# Changing an antibody Fv at its interface with a dehydrogenase-domain protein

The target was D-isomer specific 2-hydroxyacid dehydrogenase catalytic domain-containing protein.

Target sequence: MTKILANDGISNSGIAALETAGFEVLTTKVAQEQLTNFINENNIRALLVRSATKVPKEVINACPNLKLIGRGGVGMDNIDVAYAKEKGLYVINTPAASSESVAELVFAHLFSGVR

Starting Fv, numbered sequentially along each chain: VH: QVQLQESGAELVRPGASVKLSCKASGYTSTNFVINWVKQRPGQGLEWIGNINFEKGRTNYNQKFKDKATLTVDKSSNTAYIQLSSPTSEDSAVYYCTRMIDYLTYWGQGTTLTVSA VL: DIQLTQSPALMSASPGEKVTMTCSASSSIFGIYWYQQKPRSSPKPWIYLTSNLYSGVPARFSGSGSGTSYSLTISSMEAEDAATYYCQQISGSGITFGGGTKLELK

This is the structural model for those sequences.
Amino acid sequence: MTKILANDGISNSGIAALETAGFEVLTTKVAQEQLTNFINENNIRALLVRSATKVPKEVINACPNLKLIGRGGVGMDNIDVAYAKEKGLYVINTPAASSESVAELVFAHLFSGVR
Amino acid sequence: QVQLQESGAELVRPGASVKLSCKASGYTSTNFVINWVKQRPGQGLEWIGNINFEKGRTNYNQKFKDKATLTVDKSSNTAYIQLSSPTSEDSAVYYCTRMIDYLTYWGQGTTLTVSA
Amino acid sequence: DIQLTQSPALMSASPGEKVTMTCSASSSIFGIYWYQQKPRSSPKPWIYLTSNLYSGVPARFSGSGSGTSYSLTISSMEAEDAATYYCQQISGSGITFGGGTKLELK
Repeated sequence: MTKILANDGISNSGIAALETAGFEVLTTKVAQEQLTNFINENNIRALLVRSATKVPKEVINACPNLKLIGRGGVGMDNIDVAYAKEKGLYVINTPAASSESVAELVFAHLFSGVR
Repeated sequence: QVQLQESGAELVRPGASVKLSCKASGYTSTNFVINWVKQRPGQGLEWIGNINFEKGRTNYNQKFKDKATLTVDKSSNTAYIQLSSPTSEDSAVYYCTRMIDYLTYWGQGTTLTVSA
Repeated sequence: DIQLTQSPALMSASPGEKVTMTCSASSSIFGIYWYQQKPRSSPKPWIYLTSNLYSGVPARFSGSGSGTSYSLTISSMEAEDAATYYCQQISGSGITFGGGTKLELK
């Protein structure tokens, strides 16, 4: 079962949608310096953030099993978007922060024909 | 392998409380959701609600919130649906279902008959 | 809540005919699930995320759509395809099913 880390919070309806679709959602607030260890130890496939969690080249390189980075809210300055896409990760942004929109995009990008 | 084994058919009188069970197997984490679905004879499918096995969090279809109570027993890996004050409208097949990474698994269904 | 409307409620097709049935959502959804159900059996998962066939589903089946409009197509009807088909969506408020399309062999 695919694990998703929502490090900067997610709405209850977003959790419900992702869980109903059969994903494990972790909402633990992981400190920046422990982020790569937590992602790797828990085999996190999708990382959902807002502004507080940084996802630079160093994090992307250290997390080979990470397939998707989602950014809720406005802007994506905390994510090296160009590098993530170059490495084959999906990067999504949901400016409205709608919980259903995040769940739908995670579905589309994690499971677009790949098993 | 993922399996959902539901309790056997039930025949109850109106008003007699009834509790149906769904035993889940073939998993290593309890942070997952069990759904309950109702189908009356010759009718379509209705979602009743779901429950997270680990967290105990429930989400109900508003239509069923005063009819159904969803619970889990983690020690026996069993989810339950309890129906309050059953009437003939509650006579149906009740399915438990689970999704894993967008794939859906169905129990075999439990037939509930409510008769005088 | 998102409502799903399936059309037609009842249809028939002869062997070899192309079959198309629809599922319309009351507001935009990202994708849809399809189930096949035969009498005295539980629903079988058939199509997931709009267009992906479950293992064992014949290649003559396909799914398509986006937004509020989705369809299931059988390129060439077979006798074994006679069944009721249900669509389903998932949202933060839970699961919704369509009312079903009963497909009969003519």

All structures and binding effects were computed rather than measured, and they may be mistaken.

## The VH loops and VL CDR-L1

With VH N52K and VH Y102R in place, the first mutant was predicted to bind more loosely than the start. VH K52 replaced a hydrogen bond to target E19 with a salt bridge, but VH R102 only grazed target F111, where the tyrosine had rested. Packing around target M1 and T2 also thinned. The new charge pair apparently could not offset these losses, and the start remained the working design.

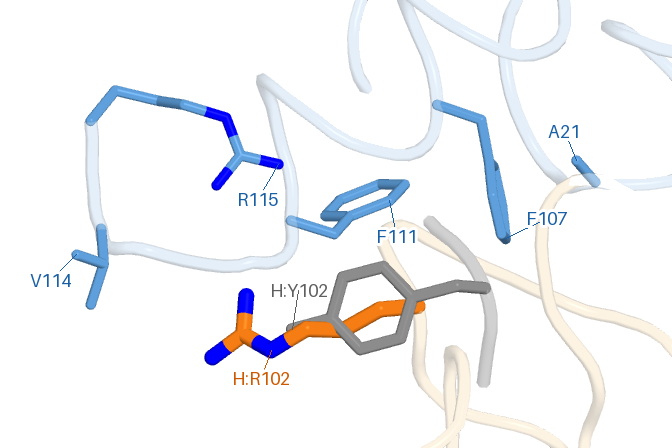
VH Y102R near target F107, F111 and R115, with the old side chain gray, the new one orange and target residues blue. Dashes in these pictures mark polar contacts in a single prediction; only those that persist from model to model count as bonds in the text.

For VL F30A with VL Y48P, predicted affinity was essentially unaltered. The small alanine still reached target E104, and framework position VL 48 had no lasting target contact in either form. VH N31 lost its hydrogen bond to target E24 without evident cost. Neither change was kept.

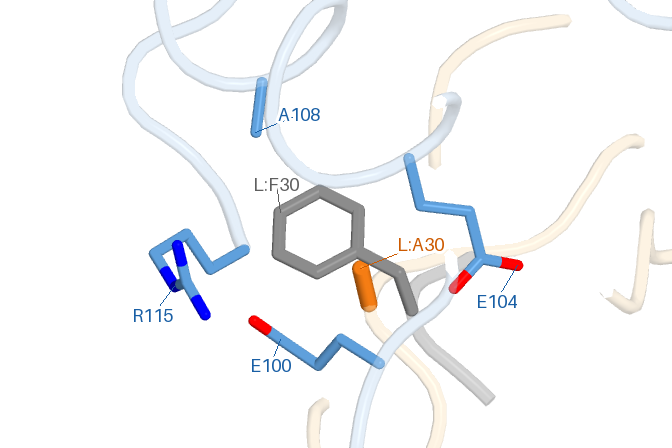
VL F30A near target E104 and A108.

VH D101H brought a large decrease in computed binding. The aspartate had touched target M1, T2 and F111, hydrogen-bonded to T2's side chain and backbone, and paired its own backbone with target G22. The mutant could not be placed reliably and was dropped. A bulkier, mostly neutral ring probably could not reproduce the carboxylate's bonds.

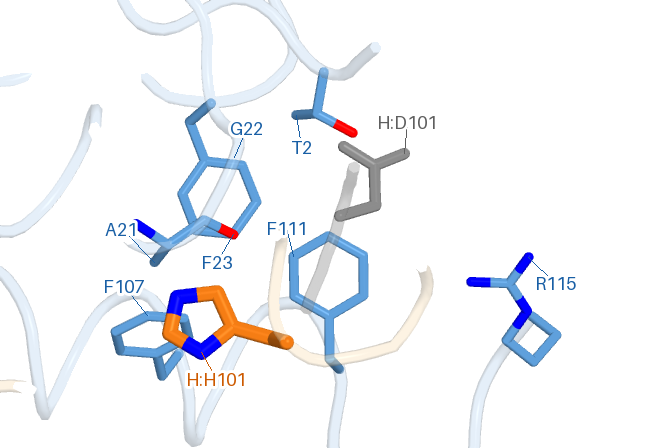
VH D101H, laid onto the earlier design's pose, near target T2, G22 and F111.

Relative to the working design, VH N52S with VH M99W greatly weakened the modelled association. VH N52 had bonded to target E19, and VH M99 had lain against target A21. Serine may have been too short or tryptophan too large, but this discarded mutant gave no trustworthy structure to settle the matter.

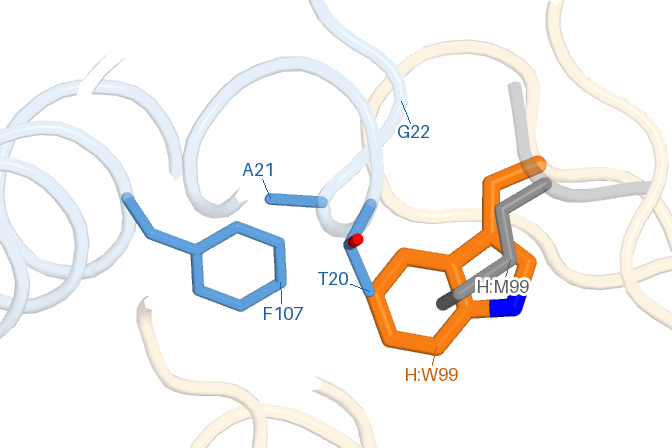
VH M99W near target T20, A21 and G22.

The VL F30L change left predicted affinity about where it was and was not adopted. Leucine kept the phenylalanine's contact with target E104 and added L105. As with alanine, the aromatic ring seemed dispensable, and an extra contact did not guarantee a gain.

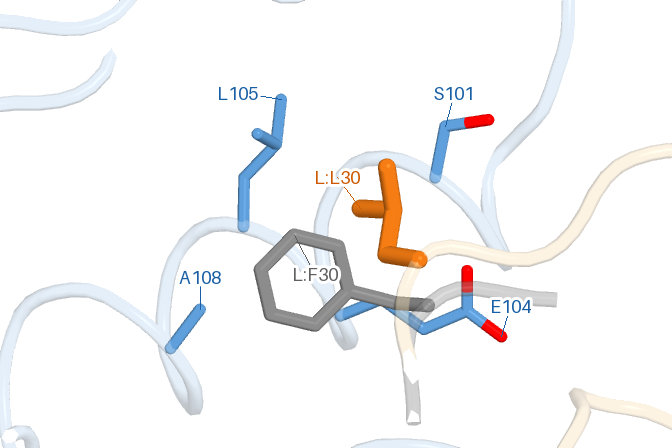
VL F30L near target E104, L105 and A108.

Once VH I100Q and VH D101R were introduced, the Fv was expected to bind far more loosely. Both original residues had touched target M1, and no dependable arrangement emerged for their replacements, so the pair was rejected. Given the histidine result, losing the aspartate's hydrogen bonds was a likely cause, although the polar glutamine may have contributed.

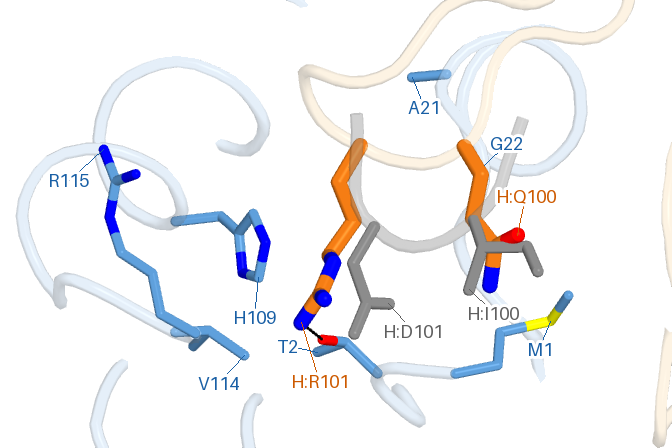
VH D101R and VH I100Q near target M1, T2 and R115.

## Around target E19 to E24

For VH M99R with VL S93I, predicted affinity improved. VH R99 kept the contact with target A21 and extended to G22. VL S93 had only brushed target E100, whereas isoleucine settled against target S13 and A16 and made a backbone hydrogen bond to T20. Elsewhere, VL L49 gained target A108 and F111, and VL Q89 bonded to target E104, while VH N31 lost its bond to target E24.

Broader coverage of the target's helices plausibly helped, but neither change could be credited alone. Both entered the working design.

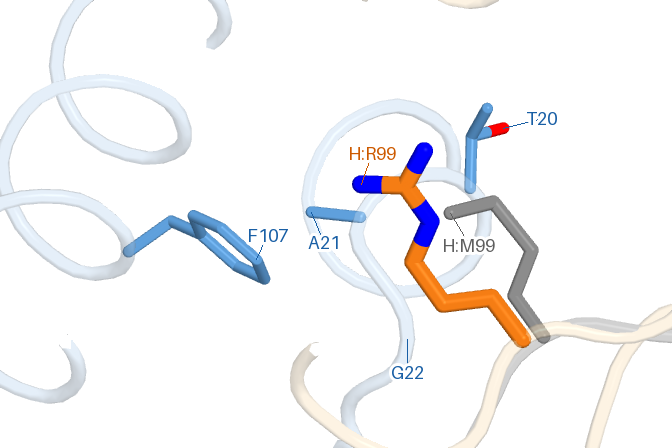
VH M99R near target T20, A21 and G22.

VH N52Y produced a large fall in computed binding and was discarded. Asparagine had offered target E19 a hydrogen bond from a compact side chain. The tyrosine mutant had no reliable placement, so crowding by its ring was only a guess.

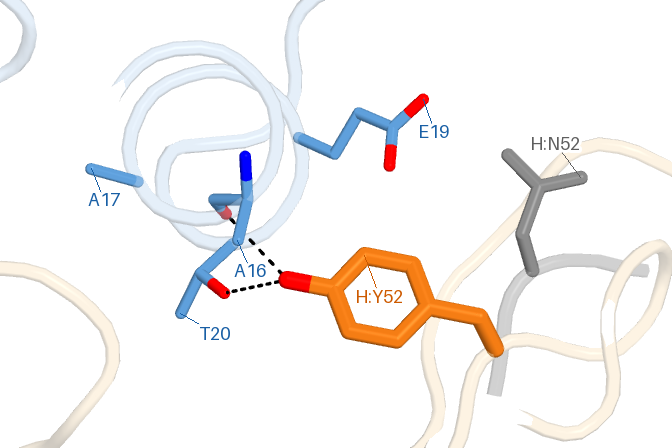
VH N52Y near target A16, E19 and T20.

Compared with the working design, VH N31I with VH R99T weakened the predicted association. VH N31 had touched target E24 and bonded to the backbone of V25, and isoleucine did neither. VH T99 still met target A21 and G22. VH Y102 gained contacts, but VH S29, VL F30 and VL Y33 each lost an interaction. The missing amide at VH 31 offered a plausible, untested explanation, and neither change was retained.

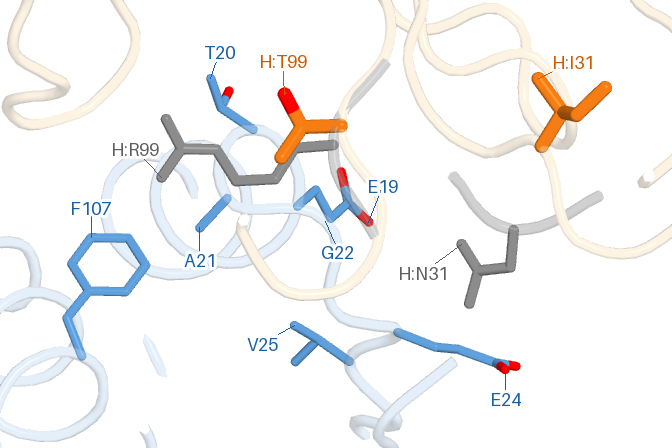
VH R99T and VH N31I near target A21, G22, E24 and V25.

Together, VH N59Q and VL I90L did not appreciably alter modelled affinity. The longer glutamine rested on target A16, which asparagine had scarcely reached, and leucine preserved the contacts with target T20 and A21. VL F30 lost a backbone hydrogen bond to target E104. These conservative changes were not carried forward.

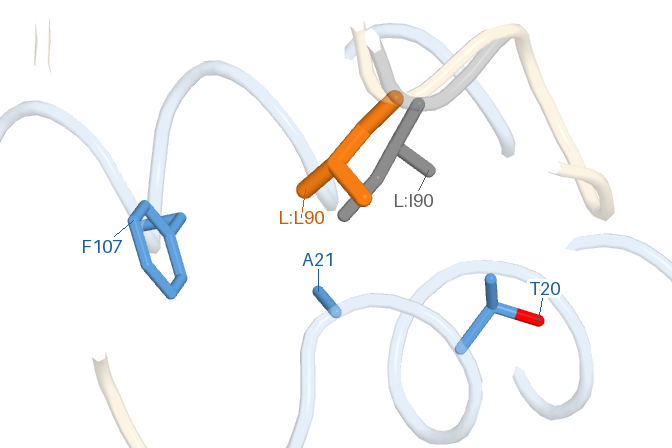
VL I90L near target T20, A21 and F107.

With VH R57P, the Fv was predicted to bind more loosely. The salt bridge to target E19 vanished, and proline made no lasting contact. VH K55 picked up a bridge to E19 and a bond to target V25's backbone, apparently without fully compensating. Proline may also have constrained the loop, and the arginine stayed.

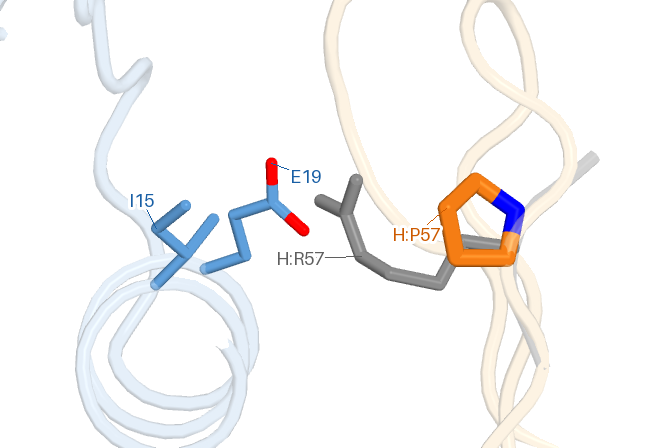
VH R57P near target I15 and E19.

For VL I93Y, expected affinity was much the same, so isoleucine remained. Tyrosine gave up the packing against target S13 and A16 but kept the backbone hydrogen bond to T20. This suggested that the isoleucine's side-chain contacts were not essential to the earlier gain.

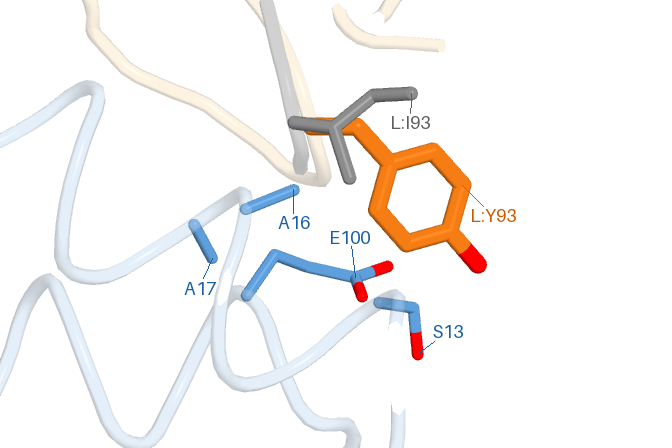
VL I93Y near target S13, A16 and A17.

VH N50T with VH R57K caused a steep decrease in computed binding. The original residues had supplied a hydrogen bond to target T20 and the salt bridge to E19, and the rejected mutant yielded no credible complex. Polarity and charge were both conserved, so reach and bonding geometry probably mattered at one or both positions.

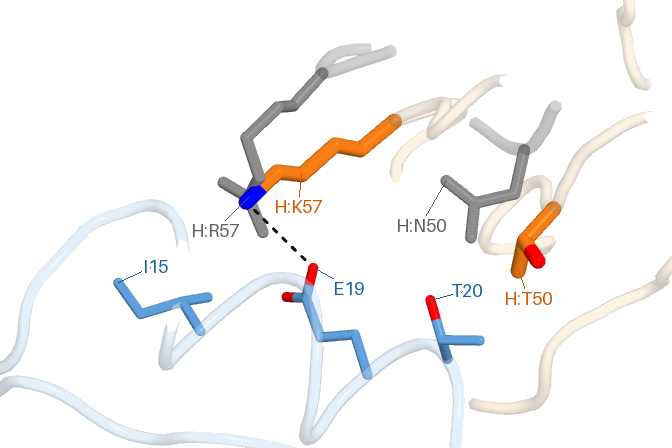
VH R57K and VH N50T near target I15, E19 and T20.

Against the working design, VH N31E with VL I90T severely weakened the predicted association. The new glutamate sat close to target E19 and E24, where like charges would be expected to repel. VL T90 lost the isoleucine's hold on target T20 and A21. Either could have hurt, and contacts also shifted elsewhere, including around target M1. Both changes were set aside.

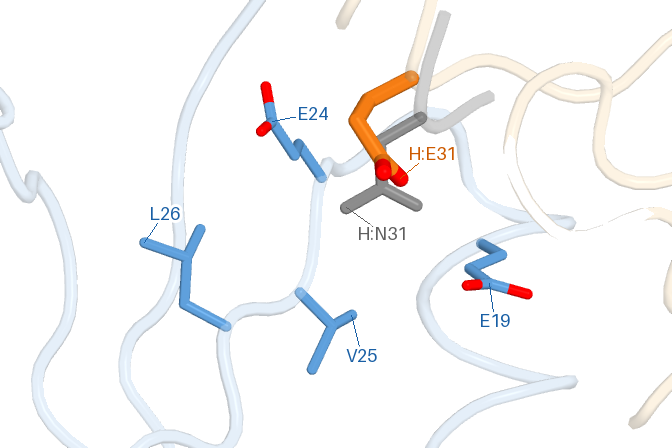
VH N31E near target E19, E24 and V25.

## The VL loops and the helix around target E104

The VL S91A change increased predicted affinity and joined the working design. Serine had made no stable contact, whereas alanine nestled against target A103 and E104. VL I90 switched from target T20 and A21 to F107, which VH Y102 also reached. Removing the hydroxyl may have let the loop fit this helix more closely, outweighing a lost backbone bond from VL F30 to target E104 and the approach of VL D1 to the similarly charged target E100.

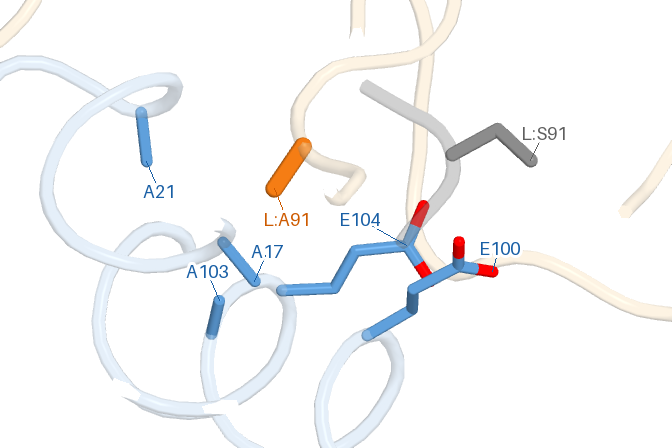
VL S91A, with the old binder laid onto the new pose, near target A103 and E104.

Once VL F30L and VL I95L were added, the Fv was predicted to bind more tightly, and both were kept. VL L30 retained contact with target E104 and L105, added A108 and formed a backbone hydrogen bond to E104. VL 95 only skimmed target T20 before and after. VL I90 gained contact with target E104, while hydrogen bonds from VL Q89 and VL G92 disappeared.

VL F30L alone had made little difference in the starting design. The gain could therefore have reflected its altered surroundings, VL I95L or the combination, and the contacts did not distinguish these.

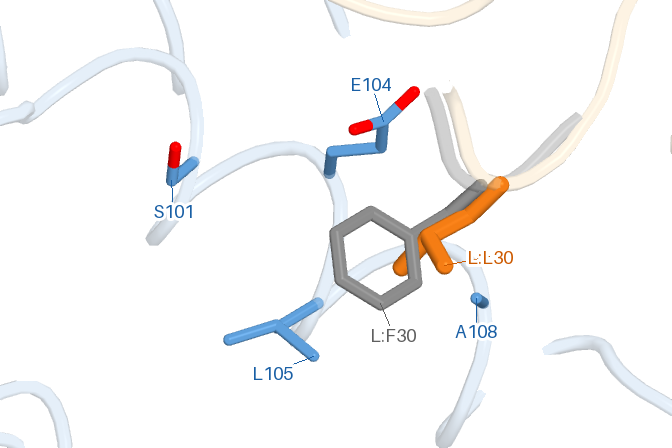
VL F30L near target S101, E104, L105 and A108.

## The whole interface

That mutant was the best design overall, with far better predicted binding than the start. It carried VH M99R and VL F30L, S91A, S93I and I95L.

Final Fv: VH: QVQLQESGAELVRPGASVKLSCKASGYTSTNFVINWVKQRPGQGLEWIGNINFEKGRTNYNQKFKDKATLTVDKSSNTAYIQLSSPTSEDSAVYYCTRRIDYLTYWGQGTTLTVSA VL: DIQLTQSPALMSASPGEKVTMTCSASSSILGIYWYQQKPRSSPKPWIYLTSNLYSGVPARFSGSGSGTSYSLTISSMEAEDAATYYCQQIAGIGLTFGGGTKLELK

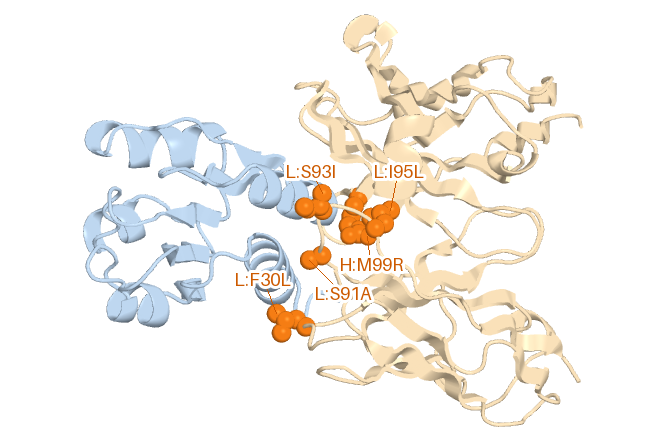
The final complex, with the target pale blue, the binder pale orange and side chains that differ from the start as orange spheres.

The predictions favored preserving a precise set of polar VH residues: aspartate at 101 for target T2, compact asparagine at 52 and positively charged arginine at 57 for target E19. Single changes supported each of these. Paired changes gave weaker support for asparagines at VH 31 and 50, facing target E24, V25 and T20, and for tyrosine at VH 102 against target F111.

Around that core, they favored mostly nonpolar VL side chains along the target helix from A103 to F111. Small alanine at VL 91 was the clearest case, accompanied by isoleucine at VL 90 and leucine at VL 30. That leucine, VL L95, VL I93 and VH R99 improved predicted binding only as members of pairs.

The predictions argued against a bulky or basic replacement for VH D101, a ring at VH 52 and proline at VH 57. Less conclusively, they disfavored an acid at VH 31 beside the target's glutamates, tryptophan at VH 99 and threonine at VL 90.